The target is a DUF1508 domain-containing protein from Burkholderiales, and the sequence used here may be just one domain of it. The binding site combines a stretch of β-strand with the end of a helix and the loop that follows. The binder is a 126-residue nanobody, numbered sequentially along its chain rather than by an antibody scheme. All the structures and binding effects that follow come from computation, and none from measurement.

Target sequence: MIVRFNIDPFEDGQFEYRVTHEGEDLFADAGLSGIEECIAAATDGLGRDAVAAEVAYKGIVSGTYALASLALVSAQIAEHALQTTTAIEEVSHTRDADS

Starting nanobody: QVQLQESGGGLVAAGGSLRLSCAASGNVSSINYRGWYRQAPGKERELVASITVFGGTKYADSVKGRFTISRDNAKNTVYLAMASLKPEDTAVYYCAAARFISRYIGRPLESSIDYWGQGTQVTVSS

A model of the two together, with the target as the first chain:
């Protein structure tokens, strides 16, 4: 089973996540301090029965990772998620400004 | 249309052990979260332990190392093994189930619980 971590900004520099599978919401959390904390908390909610998660920040997917990677390298996954979304948003704003 | 039935409560001496069971019936395939809550007289109901459809577990700090939540999917049953019981553990214990559990800073919101059992009394004598 591959789930999706849907990570979004929350109030005052905080973050929230929703874990979904095939469009169905499974569980969520809010008020977290960062993207990495969201990945760590969502991974803890999976236990050993899930095999991988797709990570999305602000609706933009940055990768699909095995459970071991989510637990072991969550900081790098979080940084990649932030960089991917930032890059896509920058291109989108540039395209809108040029038109 | 999920029914939850607790069993296994009772009176036990301090330091003793009990195992609570919560059998689920009805449309159980939609349940993604199972939990045990407790309410002592004059106190708010609190989370004791939870388990997700994926097997992820959470415990209240007051029970870590003493209580274990587990599940038997073939029987649609979750268990709470309670060891090293203290008088402070005296409460009515409720099992809970949700299709979708929402949390705030790790604490599950009771408003997202869809189904509750009727409760089973655990009394720990000193």
């Amino acid at each position: 089973m591959i789930v999706r971590f849907n990570i979004d900004p929350f109030e005052d520099g905080q973050f929230e996540y929703r874990v979904t599978h095939e469009g169905e919401d499974l569980f969520a959390d809010a008020g977290l301090s960062g993207i990495e904390e969201c990945i760590a908390a969502a991974t803890d909610g999976l236990g050993r029965d899930a095999v991988a998660a797709e990570v999305a920040y602000k609706g933009i997917v940055s990768g699909t990772y095995a459970l071991a990677s989510l637990a072991l390298v969550s900081a790098q996954i979080a940084e990649h998620a932030l960089q991917t979304t930032t890059a896509i948003e920058e291109v989108s704003h540039t395209r809108d400004a040029d038109s | 249309q999920v029914q939850l039935q607790e069993s296994g409560g009772g009176l036990v001496a301090a330091g003793g052990s009990l195992r609570l069971s919560c059998a689920a019936s009805g449309n159980v395939s939609s349940i993604n979260y199972r939990g045990w809550y407790r309410q002592a007289p004059g106190k708010e109901r609190e989370l004791v332990a939870s388990i997700t459809v994926f097997g992820g577990t959470k415990y209240a700090d007051s029970v870590k190392g003493r209580f274990t939540i587990s599940r038997d999917n073939a029987k649609n049953t979750v268990y709470l093994a309670m060891a090293s019981l203290k008088p402070e553990d005296t409460a009515v214990y409720y099992c809970a189930a949700a299709r979708f559990i929402s949390r705030y800073i790790g604490r599950p919101l009771e408003s997202s619980i869809d189904y509750w059992g009727q409760g089973t009394q655990v009394t720990v004598s000193s």

At the outset, the nanobody's CDR3 runs along target residues Asp25 to Gly31, pairing backbone to backbone with Ala28 and Ala30. CDR2 sits by target Gly45 to Ala50, and framework Arg71 forms a salt bridge with target Asp49. Mutations always refer to the nanobody. Each design is made from, and compared with, the current lead, which at first is the starting nanobody.

The first design combines F100W and I105Y in CDR3. Phe100 lies against target Asp25 through Ala28, while Ile105 rests on target Gly31 and hydrogen-bonds through its backbone to Asp29 and Ala30. The result is a large predicted loss, and the pair is dropped. No reliable binding arrangement emerges. Larger rigid rings may disturb the loop's fit along the strand, but neither mutation can be singled out.

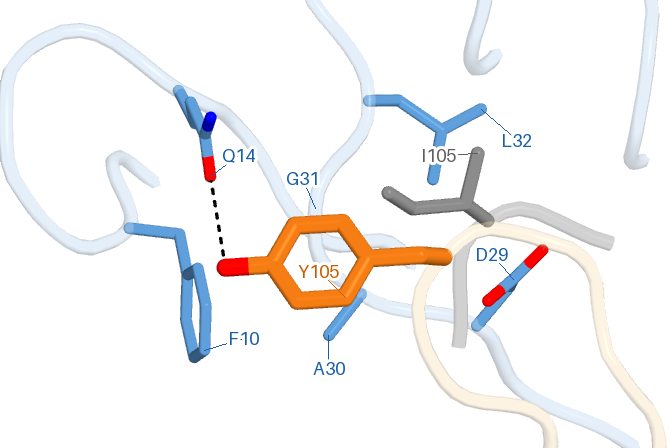
I105Y near target Asp29, Ala30 and Gly31, with the old side chain gray, the new one orange and target residues blue. Dashes in these pictures mark polar contacts in a single prediction; the discussion ignores those that don't recur across predictions.

Next come T52Y and K58N in CDR2. Thr52 hydrogen-bonds to the backbone of target Gly45, and Lys58 grazes target Asp44. Together they are predicted to impair binding severely and are discarded. The complex cannot be modelled with confidence. Tyrosine may be too big for threonine's place, and asparagine removes a positive charge near an acid; either or both could matter.

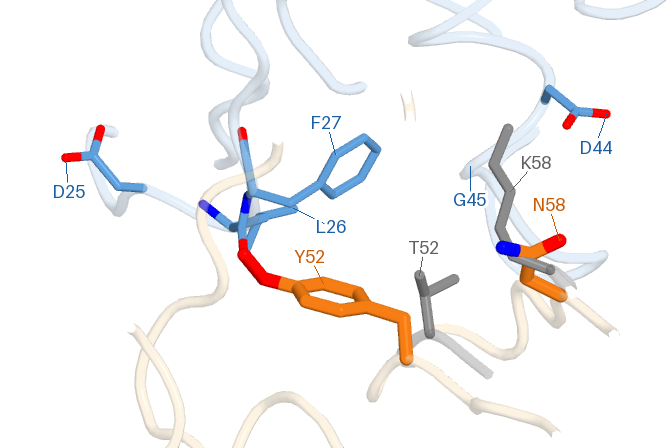
T52Y and K58N with target Phe27, Asp44 and Gly45.

S102L changes a CDR3 serine that only brushes target Ala28. It brings a predicted loss, so the current lead stands. Leucine makes equally little contact, while nanobody Phe54 loses its packing against target Phe27. Nothing at position 102 itself explains the result.

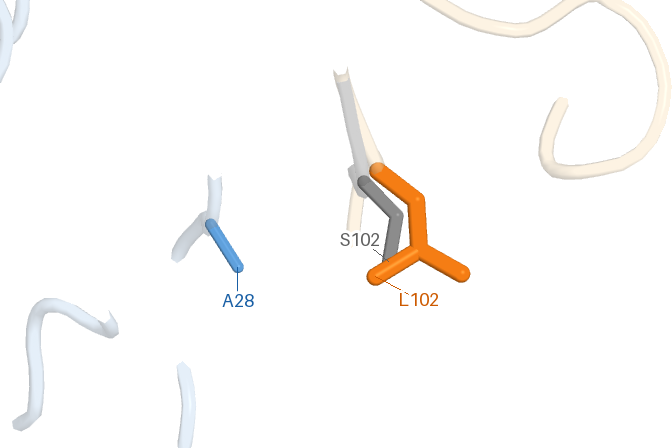
S102L beside target Ala28.

Y104I replaces a tyrosine that covers target Ala30 and Gly31 and hydrogen-bonds through its backbone to Asp29. This mutation is predicted to impair binding and is not kept. The nanobody's placement becomes uncertain, leaving no contacts to trust. Alanine and glycine offer a low, flat surface, which plausibly suits a ring better than a branched side chain.

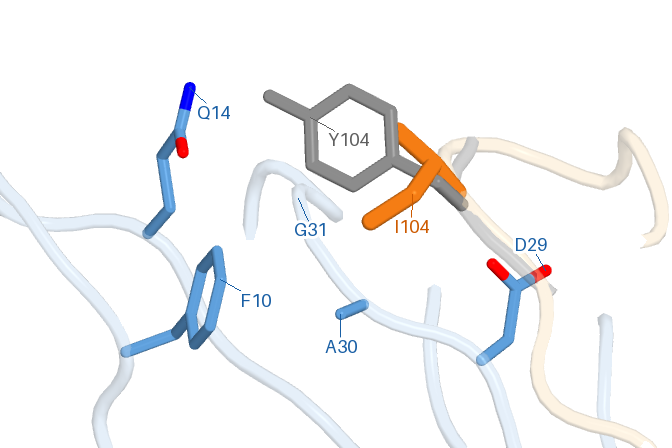
Y104I with target Phe10, Asp29, Ala30 and Gly31.

In R103Y, the outgoing arginine lies against target Asp29 and pairs its backbone with Ala28 and Ala30. A predicted gain makes this design the current lead. Tyr103 keeps the pairing and the Asp29 contact, and also packs against target Phe27 and Ala28. The added ring packing probably outweighs the hydrogen bonds lost in CDR2, from Thr52 to target Gly45 and from Phe54 to target Asp49.

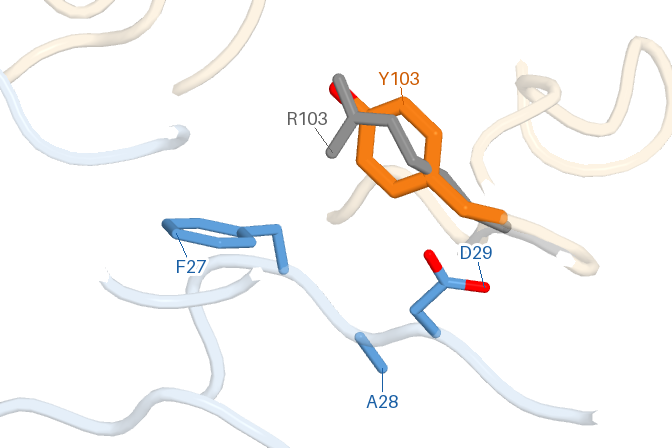
R103Y with target Phe27, Ala28 and Asp29.

S102L is now tried with Tyr103 next door, the serine still only skimming target Ala28. Here it is predicted to improve binding, and it joins the current lead. Leucine itself adds no real contact, but nanobody Asn32 gains a hydrogen bond to target Glu24, and Thr52 recovers its bond to target Gly45. The effect seems indirect, and the same mutation can evidently go either way in different backgrounds.

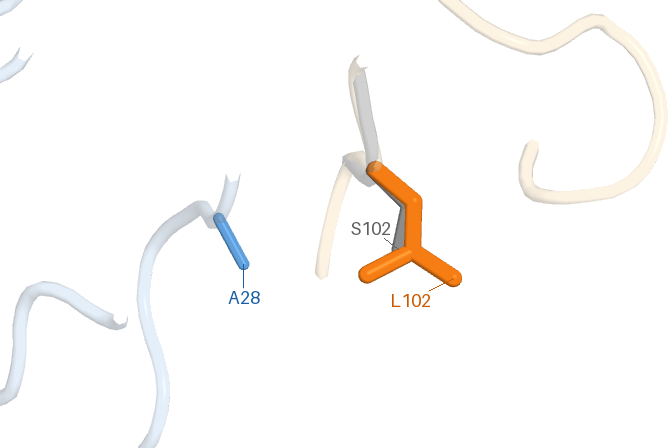
S102L next to target Ala28.

G56A adds a methyl group to a CDR2 glycine in faint contact with target Gly45, Leu46 and Gly47. Predicted binding is essentially unchanged, and glycine stays. Ala56 packs against target Gly45, and Phe54 regains target Phe27. However, Thr52 loses its bond to Gly45, and Asn32 lets go of target Glu24 and Leu26, so the changes may cancel.

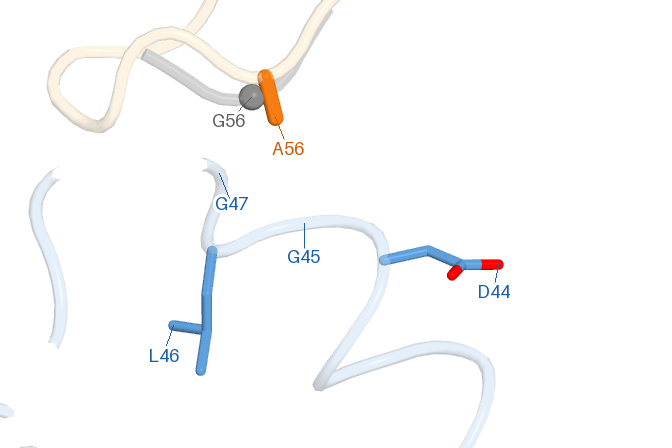
G56A with target Asp44, Gly45, Leu46 and Gly47.

L102Y puts a ring in place of the leucine that grazes target Ala28. The outcome is a predicted loss, and leucine is retained. Tyr102 does pack against Ala28, but nanobody Tyr104 loses its backbone hydrogen bond to target Asp29. The new contact may come at the expense of the loop's alignment.

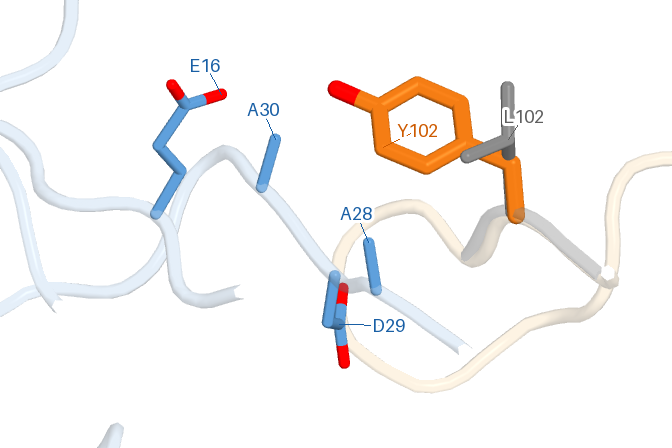
L102Y with target Glu16, Ala28, Asp29 and Ala30.

F54L alters the main packing residue of CDR2. Phe54 touches target Met1, Val3, Leu26, Leu46, Asp49 and Ala50, and its backbone bonds to Gly47 and Arg48. The mutation is predicted to improve binding and is carried forward. Leu54 packs against just Met1, Val3 and Leu26, with backbone bonds to Gly47 and Asp49, while nanobody Val53 now reaches target Leu26. A smaller, more flexible side chain may seat better in this hydrophobic patch, despite touching less of it.

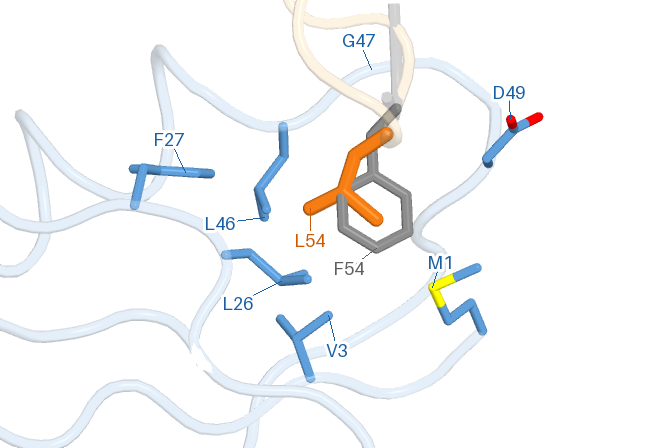
F54L among target Met1, Val3, Leu26, Leu46, Gly47 and Asp49.

G56A returns in the Leu54 background, where the glycine still lightly touches target Gly45 to Gly47. This time there is a predicted loss, and the current lead is unchanged. Alanine again packs against Gly45, and Thr52 again loses its bond there. Leu54 gains a backbone bond to target Arg48 but leaves Val3, and Val53 leaves target Leu26. In both backgrounds, the methyl group seems to buy its contact by shifting its neighbours.

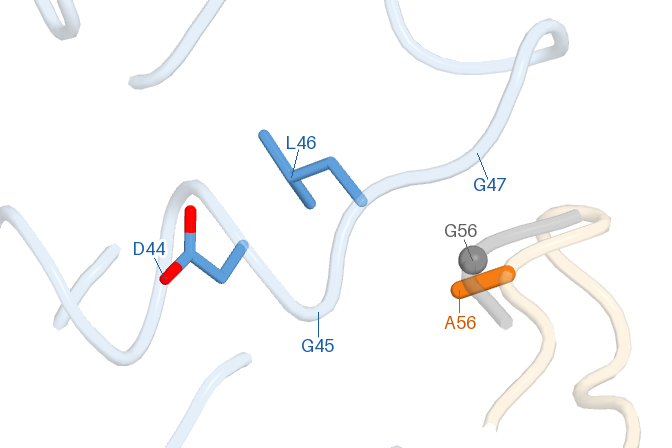
G56A alongside target Asp44 through Gly47.

The next design pairs F100V with I105R. Phe100 now contacts target Arg18 as well as Asp25 through Ala28; Ile105 rests on target Gly31, with backbone bonds to Asp29 and Ala30. The pair yields a predicted gain, and both enter the current lead. Val100 packs against only Asp25 and Phe27, and Arg105 keeps the contacts isoleucine had. Elsewhere, Asn32 loses target Glu24 and Tyr103 loses target Phe27. These contacts do not explain the gain. A positive charge may suit this acidic target, but the two mutations are not separated here.

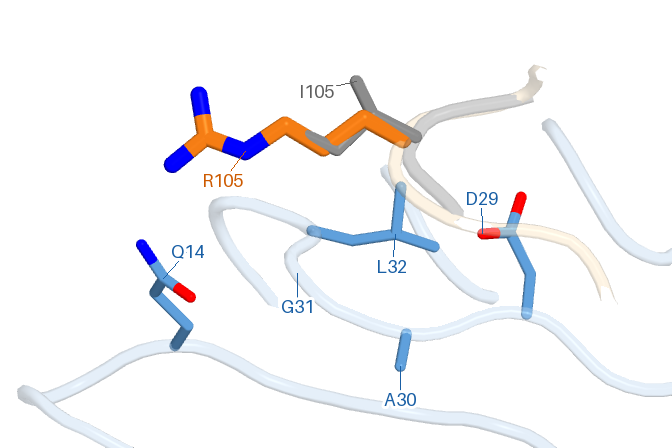
I105R with target Gln14, Asp29, Ala30, Gly31 and Leu32.

T57E introduces an acid at a CDR2 threonine that scarcely reaches target Asp44. It is predicted to be about neutral and is not adopted. Glutamate remains just as peripheral, which probably explains the indifference, although nanobody Tyr104 picks up a contact with target Phe10.

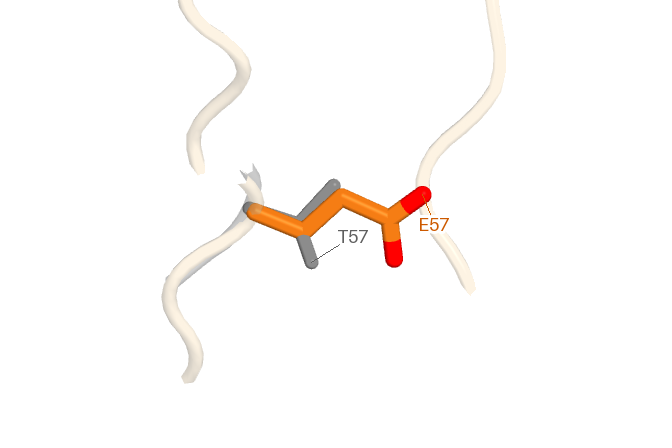
T57E, with no target residue near enough to be drawn.

R99Y and I101Y are made together in CDR3. Arg99 brushes target Asp25 and Leu26, whereas Ile101 packs against target Phe27 and pairs its backbone with Ala28. They are predicted to impair binding greatly, and neither is kept. Tyr99 stays marginal. Tyr101 adds a backbone bond to Leu26 but no longer packs against Phe27. In CDR2, Thr52 loses target Phe27 and Gly45, and Leu54 loses target Leu46 while gaining a backbone bond to Arg48. Disrupted packing around Phe27 is a plausible cause, though the blame cannot be assigned to one mutation.

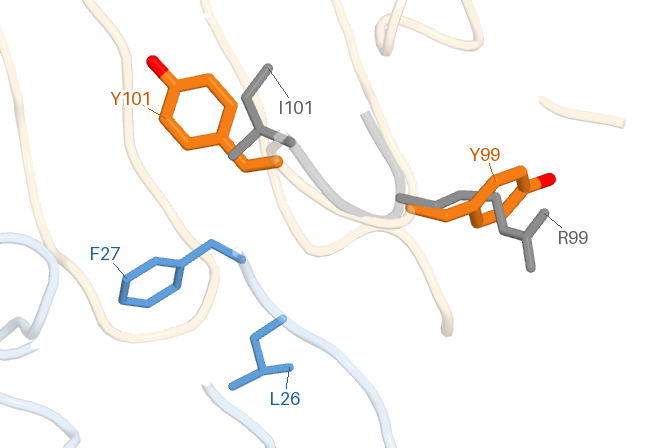
I101Y and R99Y with target Leu26 and Phe27.

T57Y places an aromatic ring at the threonine that grazes target Asp44. The prediction shows no appreciable change, so threonine remains. Tyrosine, like glutamate, hardly meets the target, suggesting that this side chain lies outside the working interface.

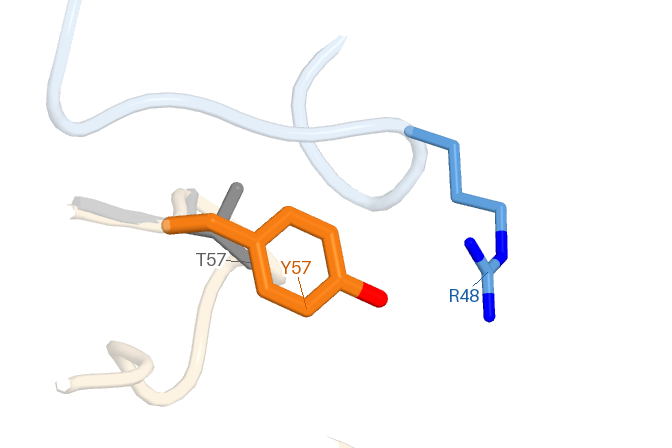
T57Y near target Arg48.

With T52N, the residue replaced packs against target Phe27 and hydrogen-bonds to the backbone of Gly45. Predicted binding improves, and this design becomes the current lead. Asn52 keeps the hydrogen bond but gives up Phe27, which nanobody Tyr103 contacts once more. Lys58 forms a salt bridge with target Asp44, while Leu54 loses target Leu46. A compact polar residue may hold Gly45 while letting its neighbours settle more favorably.

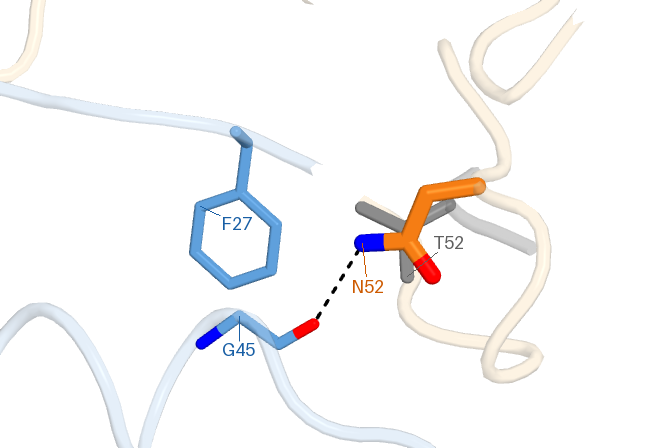
T52N with target Phe27 and Gly45.

Y103W enlarges the ring that lies on target Phe27, Ala28 and Asp29, at a position whose backbone pairs with Ala28 and Ala30. A predicted loss follows, and tyrosine is kept. Trp103 preserves everything except the packing against Phe27. Arginine also lacked that contact, so reaching Phe27 may be what distinguishes tyrosine.

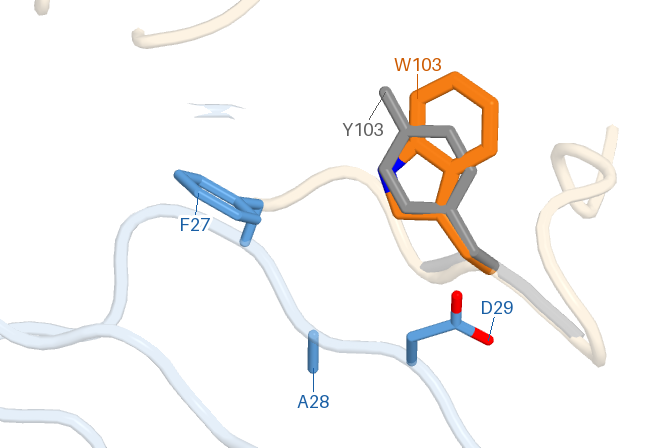
Y103W with target Phe27, Ala28 and Asp29.

V100F restores the original residue where valine touches target Asp25 and Phe27. There is no clear predicted gain or loss, and valine stays. Phenylalanine adds contacts with target Arg18, Leu26 and Ala28, and Leu54 reaches target Ala50, yet the broader coverage brings no evident benefit. This hints that the earlier paired gain owed more to I105R, although the background has since changed.

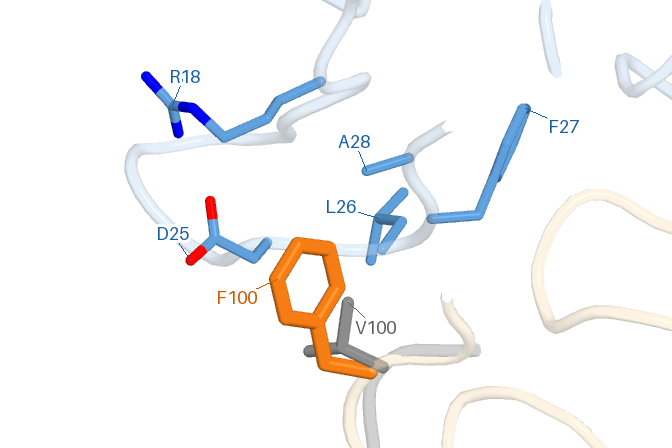
V100F with target Arg18 and Asp25 through Ala28.

R99Q removes the charge from an arginine in slight contact with target Asp25 and Leu26. Predicted binding holds about steady, and the mutation is left out. Glutamine is just as marginal, while Leu54 gains a contact with target Ala50. The charge at position 99 appears to contribute little, despite the nearby acid.

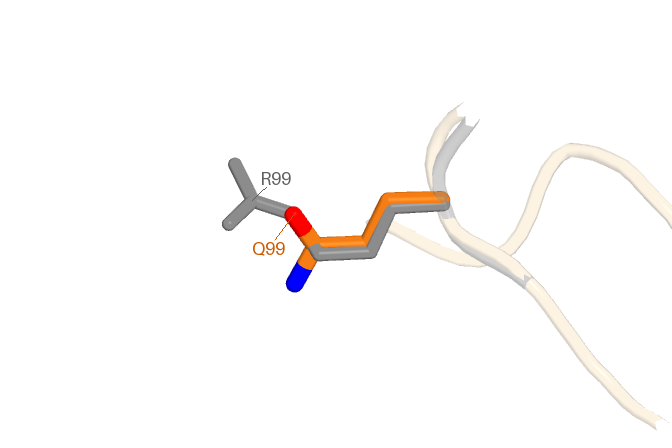
R99Q, with no target residue close enough to appear.

L102S reverts the leucine that skims target Ala28. The reversion is predicted to make little difference, so the current lead keeps leucine. Serine makes the same faint contact. Leucine has now looked harmful, helpful and neutral relative to serine, which suggests that its effect depends on the surrounding residues.

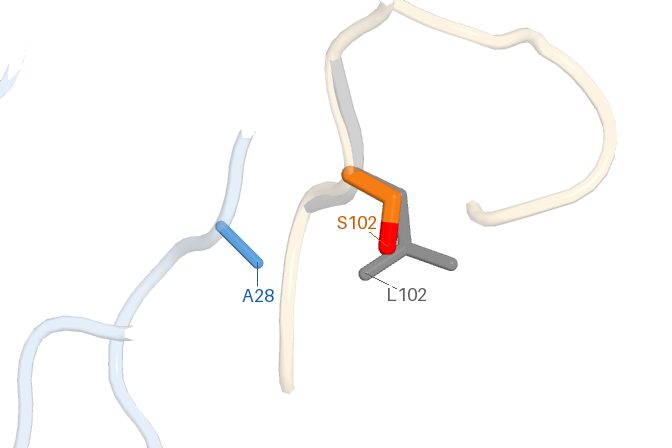
L102S close to target Ala28.

The best design overall carries T52N, F54L, F100V, S102L, R103Y and I105R. It shows a large predicted gain over the starting nanobody, and its interface is modelled with confidence.

Final nanobody: QVQLQESGGGLVAAGGSLRLSCAASGNVSSINYRGWYRQAPGKERELVASINVLGGTKYADSVKGRFTISRDNAKNTVYLAMASLKPEDTAVYYCAAARVILYYRGRPLESSIDYWGQGTQVTVSS

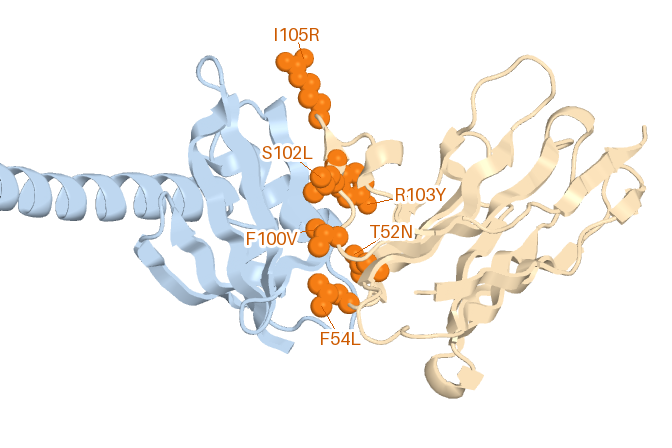
The whole final complex, with the target pale blue, the nanobody pale orange and the side chains that differ from the start as orange spheres.

The predictions favor a binder whose CDR3 backbone pairs with the target strand at Ala28 and Ala30, with nanobody residues 104 to 106 also hydrogen-bonding to target Asp29. Along this loop, they favor isoleucine at 101 and tyrosine at 103 against target Phe27, and tyrosine at 104 over target Ala30 and Gly31. Valine and phenylalanine serve about equally at 100. Arginine suits 105, though its benefit is seen only in a paired change.

In CDR2, the predictions favor leucine at 54 for the hydrophobic patch of target Met1, Val3 and Leu26, asparagine at 52 for the backbone of target Gly45, and glycine at 56. Nanobody Lys58 and Arg71 supply positive partners for target Asp44 and Asp49, and Asn32 in CDR1 hydrogen-bonds to target Glu24. Positions 57 and 99 offer little in the single mutations tried, and the choice between serine and leucine at 102 depends on context.

The predictions argue against tyrosine at 102, tryptophan at 103 and isoleucine at 104, and most strongly against the paired changes that put new, large aromatic rings at 100 and 105, at 99 and 101, or at 52 alongside the loss of Lys58. On this target, they favor side chains that fit without disturbing nearby hydrogen bonds and packing over those that simply cover more surface.